# Substitutions in an antibody Fv against the ACB domain of Arabidopsis ACBP4

The target is the ACB domain of acyl-CoA-binding domain-containing protein 4 from Arabidopsis thaliana.

Target sequence: YPERFYAAASYVGLDGSDSSAKNVISKFPDDTALLLYALYQQATVGPCNTPKPSAWRPVEQSKWKSWQGLGTMPSIEAMRLFVKILEEDDPGWYS

Starting Fv, with each chain numbered sequentially: VH: QVQLQQSGPRLVRPSQTLSLTCAISGDSVSSDGLLWSWIRQSPSRGLEWLGRTQYDDEWLNEYAVSVKSRITVNPDTSRNQFTLQLNSVTPEDTALYYCARVDYRKLGLNFDYWGQGTLVTVSS VL: QSALTQPASVSGSPGQSITISCTGTSSDIGSTDEVTWYQQHPDKAPKVLLYYVSKRGSGVSSRFSGSKSGNTASLTISGLQAEDQADYHCSSLAEDSNLVFGGGTKLTVL

In silico complex, binder last:
Amino acid sequence: YPERFYAAASYVGLDGSDSSAKNVISKFPDDTALLLYALYQQATVGPCNTPKPSAWRPVEQSKWKSWQGLGTMPSIEAMRLFVKILEEDDPGWYS
Amino acid sequence: QVQLQQSGPRLVRPSQTLSLTCAISGDSVSSDGLLWSWIRQSPSRGLEWLGRTQYDDEWLNEYAVSVKSRITVNPDTSRNQFTLQLNSVTPEDTALYYCARVDYRKLGLNFDYWGQGTLVTVSS
Amino acid sequence: QSALTQPASVSGSPGQSITISCTGTSSDIGSTDEVTWYQQHPDKAPKVLLYYVSKRGSGVSSRFSGSKSGNTASLTISGLQAEDQADYHCSSLAEDSNLVFGGGTKLTVL
């Protein structure tokens, strides 16, 4: 399953960078973009392990809160949900 | 549906305090993930962010450097509103004042709901 | 004095494309993607047009697009229509937690 997840992540433009999520943000509705970002972080890093960002950086707080909200979700589960969300939004992505 | 309703005087004398109120309906001033801001608009300076308040486990405030020594933004949970106080006003503070909301559970700094605006003139 | 520089006015004919620039510094536009564009019709409050450089707000036409390079953000409006005649403002989050705005651009559709 890791191969299908990494293909999906590459397709939506998550290149291993966690700083901007620019491609995901530009392609999807806000709630979906935040969830895909959070699932990517959970899948590649694990449960949220960074301090809460400054209140003066609202976008970074939103990304962090979405990731923290996944709790202890296992990496494999995060990978499956990531792919499932992409398939629902773009059924033809894996061809 | 979220609405922001402004109230306050439209004429203030120099050296006095400008006070405006923004009453919120359809939402709570203490809701997690929201910022409550004051913004003003004048022909000479355009739009200017003045300051904001938010609840994030505690009340947090941030003020623009240009007015930081003179401004206070106060939330009031019992009336579900927030206020602007700008001390020691001069004619340069004459502007159209707006309150506005940011939902930072969304991606990006966007002011998605605005009050109706209050034109405040500072003149003797 | 606005912290971000926009042209005072821009004009175009229906069907044309126009671009409005918003220039700041390495401490604002150059350091963040939290760049927002607003459309403001006369006697109305501003309305979010684009946020996060290029993401369109709810109900905003795909004729509106945004980009940034270095310290300059750009709003492009393609296929100009009469209802696009309005004031356009840009904003950016600055490193010191200020939210800074441009001076505004009046778009006239000829």

All structures and outcomes described here are computed predictions, not laboratory measurements.

## Heavy L107G

With heavy L107G, the binder is expected to bind less tightly than the starting design. In CDR-H3, the leucine lies against target I25, D30 and L34, and its backbone hydrogen-bonds to D30. The mutant cannot be placed reliably, plausibly because glycine removes nonpolar surface and loosens the loop. Leucine stays.

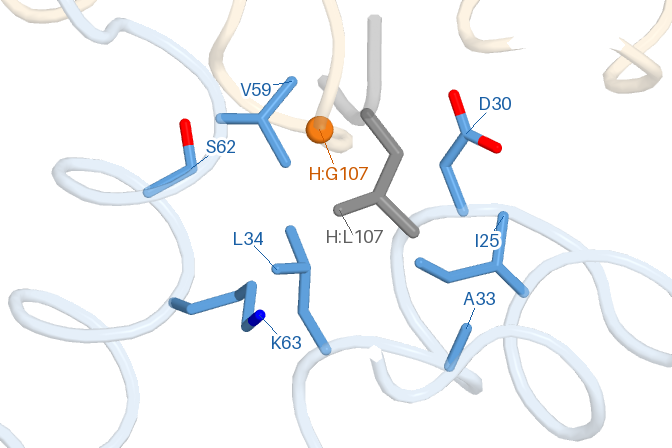
Heavy L107G overlaid on the earlier pose, with the old residue gray, the new one orange and target residues, including I25, D30 and L34, blue. Dashes in these pictures mark polar contacts in a single prediction; the description keeps to bonds found in a majority of the models.

## Heavy Y104T

Introduced into the starting design, heavy Y104T improves the predicted affinity and is carried forward. Both residues at this CDR-H3 position contact target P58 and make a backbone hydrogen bond to target S62, so the contacts do not explain the gain.

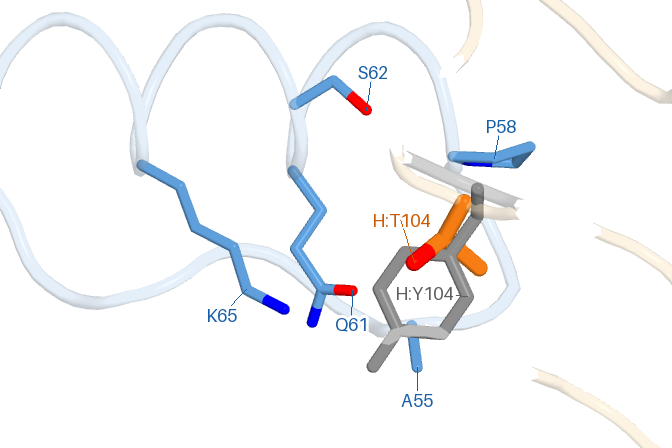
Heavy Y104T beside target P58, Q61 and S62.

## Heavy L35F, light E34L and light A94G

The mutant combining heavy L35F with light E34L and A94G loses much of its predicted affinity and is set aside. Beforehand, light E34 in CDR-L1 rests on target P58 and V59, while heavy L35 and light A94 only graze target A55 and R57, respectively. No dependable pose emerges afterwards, and no single substitution can be blamed.

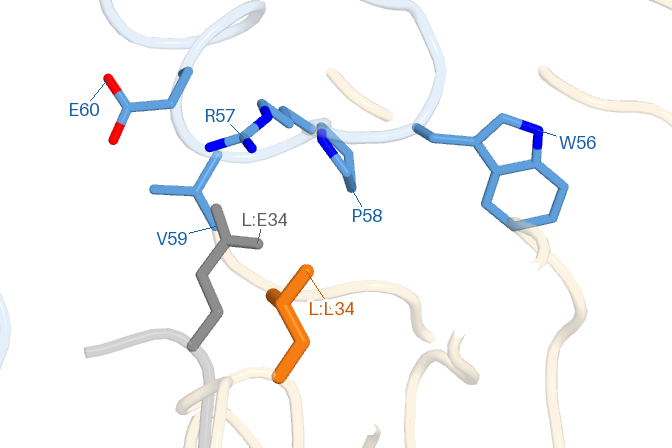
Light E34L beside target R57, P58 and V59.

## Heavy R52L, heavy G108K and light D96E

Following heavy R52L, heavy G108K and light D96E, the binder is predicted to bind more tightly, and all three enter the best design so far. Heavy L52 in CDR-H2 meets target W56, as arginine did. Heavy G108 in CDR-H3 brushes target P58 and V59, whereas its lysine replacement has no stable partner, nor does either acid at light 96.

The pose shifts, bringing heavy L35 onto target A55 and heavy L60 onto target K52, while heavy T104 loses its bond to target S62. The gain can be credited only to the group.

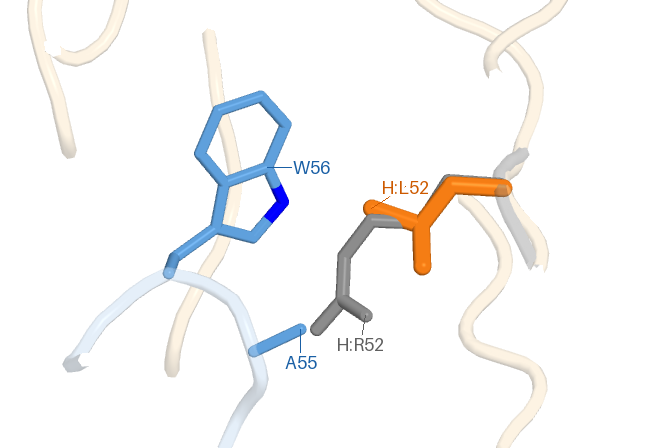
Heavy R52L near target A55 and W56, with the old binder overlaid on the new pose.

## Heavy L60K

Heavy L60K increases the modelled affinity and is retained. The CDR-H2 leucine touches target K52, but the lysine makes no lasting contact. The benefit may come indirectly from a changed pose, in which heavy E62 meets target W56, heavy T104 hydrogen-bonds to the backbone of target A55, and the heavy K106 backbone bonds to target S62. A salt bridge from heavy D56 to target K65 is lost.

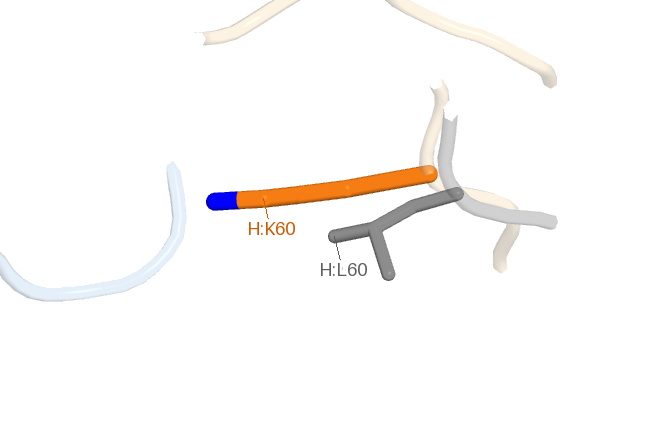
Heavy L60K, with the old binder overlaid on the new pose and no target residue near enough to draw.

## Heavy K108G

For heavy K108G, the computed verdict is a greatly impaired binder, so lysine stays. Lysine only skims target P58, and glycine only skims target V59. Yet the binder moves, separating heavy L35 from target W56 and heavy L107 from target L34. Position 108 may therefore act through the shape of CDR-H3, which glycine would make more flexible.

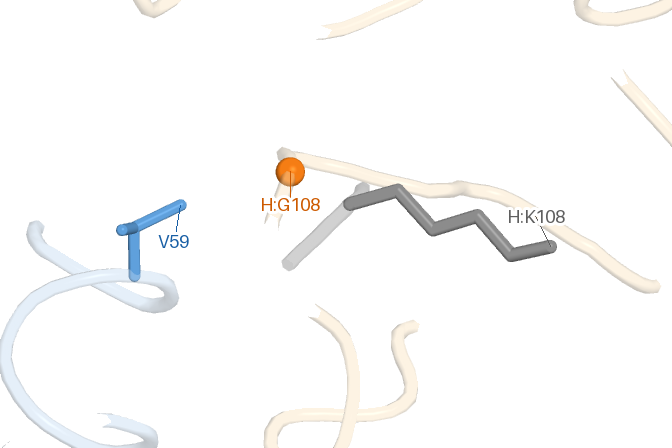
Heavy K108G beside target V59.

## Heavy L52R, Q54R and K108G

With heavy L52R, Q54R and K108G, the binder is expected to bind about as tightly as the best design so far, which stands. In a shifted pose, heavy R52 trades target W56 for P58, and both arginines hydrogen-bond to the backbone of target A55. Heavy R54 also bonds to target Q61, whereas glutamine merely grazes A55. Heavy 108 remains marginal in contact. Since K108G alone is very costly, the arginines together appear to compensate.

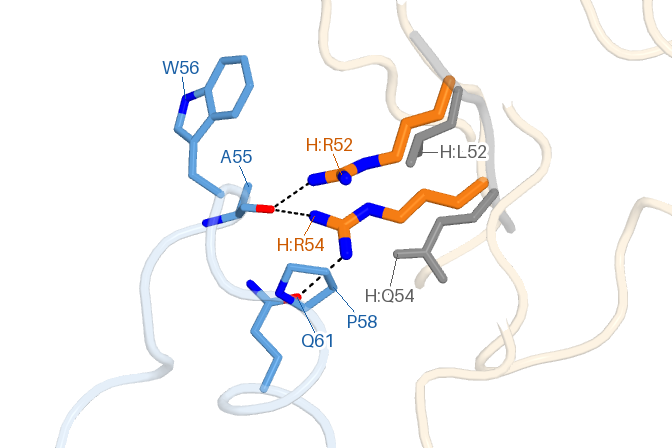
Heavy Q54R and L52R near target A55, P58 and Q61, with the old binder overlaid on the new pose.

## Heavy Q54I, light E34Y and light L93Y

Introduced together, heavy Q54I, light E34Y and light L93Y compromise the predicted affinity and are not kept. Heavy I54 reaches target W56, and light Y34 preserves contact with target P58 and V59 while bonding to the V59 backbone. In CDR-L3, light Y93 holds target W56 and bonds to its backbone, but gives up leucine's packing and backbone hydrogen bond with target R57. Light A94 also loses its bond to R57, and these losses may outweigh the additions.

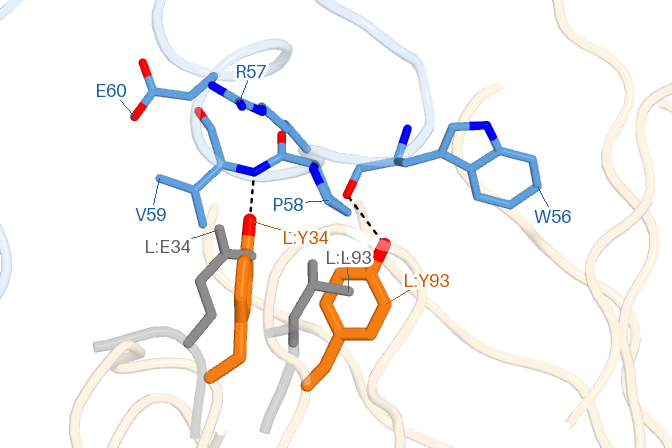
Light E34Y and L93Y along target W56 to E60.

## Heavy L35I, heavy Q54F and light L93A

The mutant carrying heavy L35I, heavy Q54F and light L93A loses predicted affinity and is dropped. As the pose changes, heavy F54 settles on target A55, but heavy I35 lacks leucine's contacts with target A55 and W56. Light A93 leaves target W56 and scarcely reaches R57. Thinner packing around this loop is a plausible cause, though the substitutions are not separated.

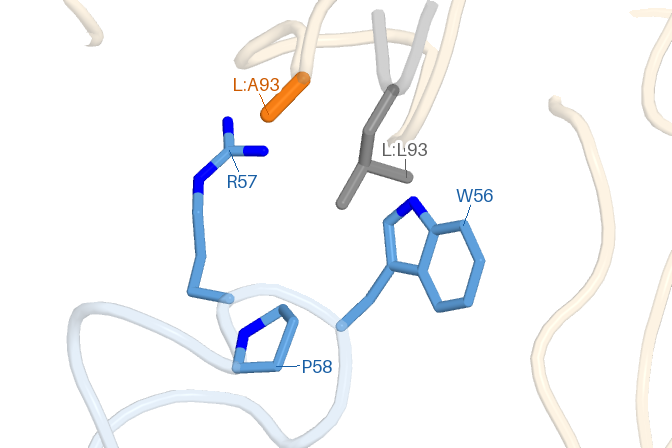
Light L93A beside target W56, R57 and P58.

## Heavy Q54R

Following heavy Q54R, the binder is predicted to bind about as tightly as the best design so far, which is unchanged. Like glutamine, this arginine only brushes target A55. The shifted pose suggests an even trade: heavy K106 gains target D30, D31 and L34, while heavy L35 leaves target W56 and heavy D56 loses its salt bridge to target K52.

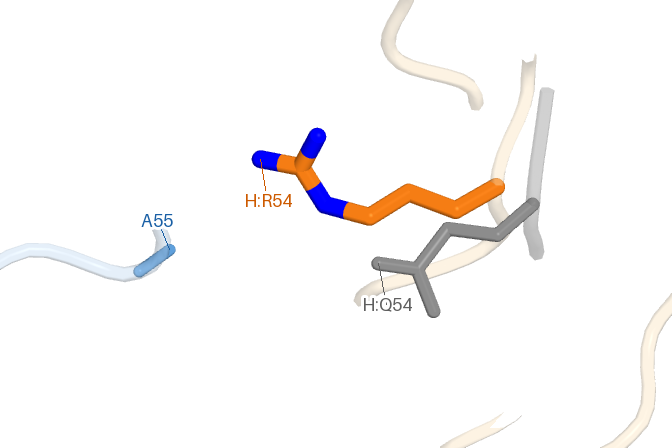
Heavy Q54R near target A55, with the old binder overlaid on the new pose.

## Heavy R105A, light Y52I and light K55R

Together, heavy R105A, light Y52I and light K55R sharply decrease the modelled affinity and are discarded. Heavy A105 forfeits only a slight contact with target S62. In CDR-L2, light Y52 spans target K22, I25 and V59, but isoleucine reaches only V59. Light R55 keeps the salt bridge to target D30 and the bond to the F28 backbone, yet loses lysine's packing and hydrogen bond with I25. Releasing target I25 may contribute, although no substitution is isolated.

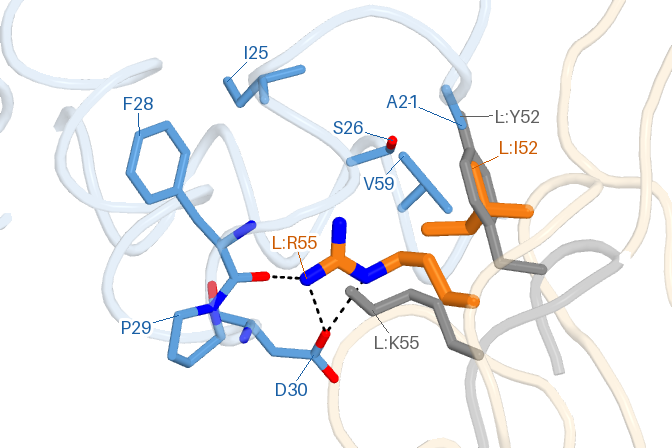
Light K55R and Y52I beside target I25, F28, D30 and V59.

## Heavy L52R

Heavy L52R alone yields a binder predicted to be severely impaired, and leucine remains. The arginine bonds to the backbone of target A55 instead of packing against W56, and heavy L35 also loses W56. The new hydrogen bond seems a poor exchange for covering the large indole ring.

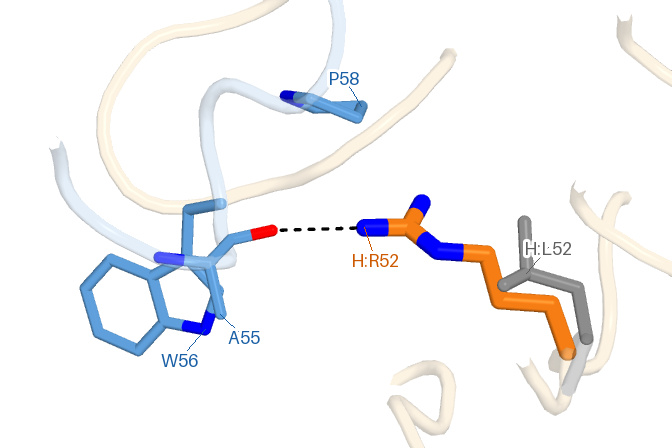
Heavy L52R near target A55, W56 and P58, with the old binder overlaid on the new pose.

## Light K55S

With light K55S, the binder is expected to bind far less tightly, so lysine is kept. Light K55 lies against target I25, donates hydrogen bonds to the I25 and F28 backbones, and forms a salt bridge with target D30. Serine sustains none of these, presumably because it lacks both reach and charge.

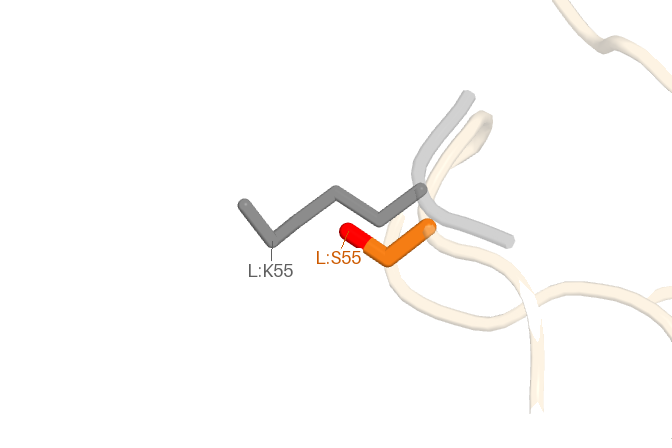
Light K55S, with the old binder overlaid on the new pose and no target residue near enough to draw.

## Heavy L52R, heavy Q54R and light E96D

Introduced together, heavy L52R, heavy Q54R and light E96D improve the predicted affinity, giving a new best design so far. Here heavy R52 preserves leucine's contact with target W56, while heavy R54 packs against target A55 and W56 and bonds to the A55 backbone. Nearby, heavy D56 gains a hydrogen bond to target Q61, and heavy D57 a salt bridge to target K52. Light D96 loses glutamate's faint contact with target R57.

Neither arginine helps alone, which suggests that they cooperate, although a contribution from light E96D cannot be excluded.

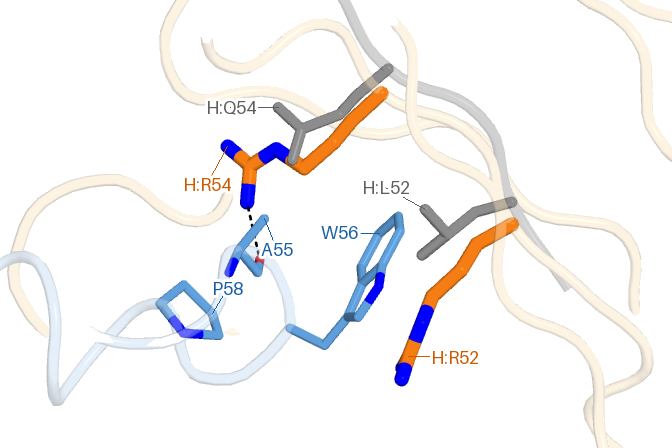
Heavy Q54R and L52R near target A55, W56 and P58, with the old binder overlaid on the new pose.

## Heavy L35I

The heavy L35I mutant roughly keeps its predicted affinity and is not adopted. Both isomers contact target W56 from CDR-H1, so side-chain branching appears to matter little in this setting.

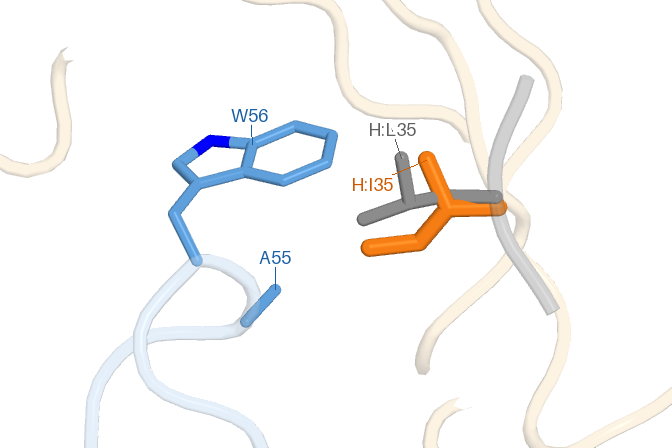
Heavy L35I beside target A55 and W56.

## Heavy Q54R, L60K, Y104T and G108K in combination

The best design overall differs from the start by heavy Q54R, L60K, Y104T and G108K, with heavy 52 and light 96 back at their starting residues. It is predicted to bind far better than the start, through a confidently modelled interface.

Final sequence: VH: QVQLQQSGPRLVRPSQTLSLTCAISGDSVSSDGLLWSWIRQSPSRGLEWLGRTRYDDEWKNEYAVSVKSRITVNPDTSRNQFTLQLNSVTPEDTALYYCARVDTRKLKLNFDYWGQGTLVTVSS VL: QSALTQPASVSGSPGQSITISCTGTSSDIGSTDEVTWYQQHPDKAPKVLLYYVSKRGSGVSSRFSGSKSGNTASLTISGLQAEDQADYHCSSLAEDSNLVFGGGTKLTVL

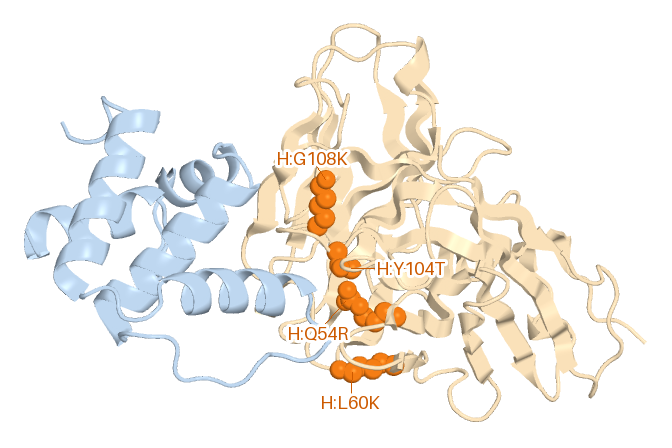
The final complex, with the target pale blue, the binder pale orange and side chains that differ from the start as orange spheres.

The predictions favor a binder that holds two regions of the target. Around target A55 to V59, they favor enclosing W56 with leucine or isoleucine at heavy 35 and paired arginines at heavy 52 and 54, while aspartates at heavy 56 and 57 meet target K52. Threonine is preferred to tyrosine at heavy 104, against target P58. Light L93 and A94 engage target R57, and light E34 and Y52 cover target V59, although these four are varied only in combinations.

Around target D30, the predictions favor a long, positive lysine at light 55 and a hydrophobic leucine at heavy 107, which also reaches target L34. Lysines at heavy 60 and 108 are favored too, perhaps through their influence on the pose.

The changes to avoid are glycine at heavy 107 or 108, serine at light 55, and exchanging heavy L52 for arginine without its partner at heavy 54. Combinations that loosen the light chain's hold on target R57 are also predicted to bind less well, even when they add contacts elsewhere.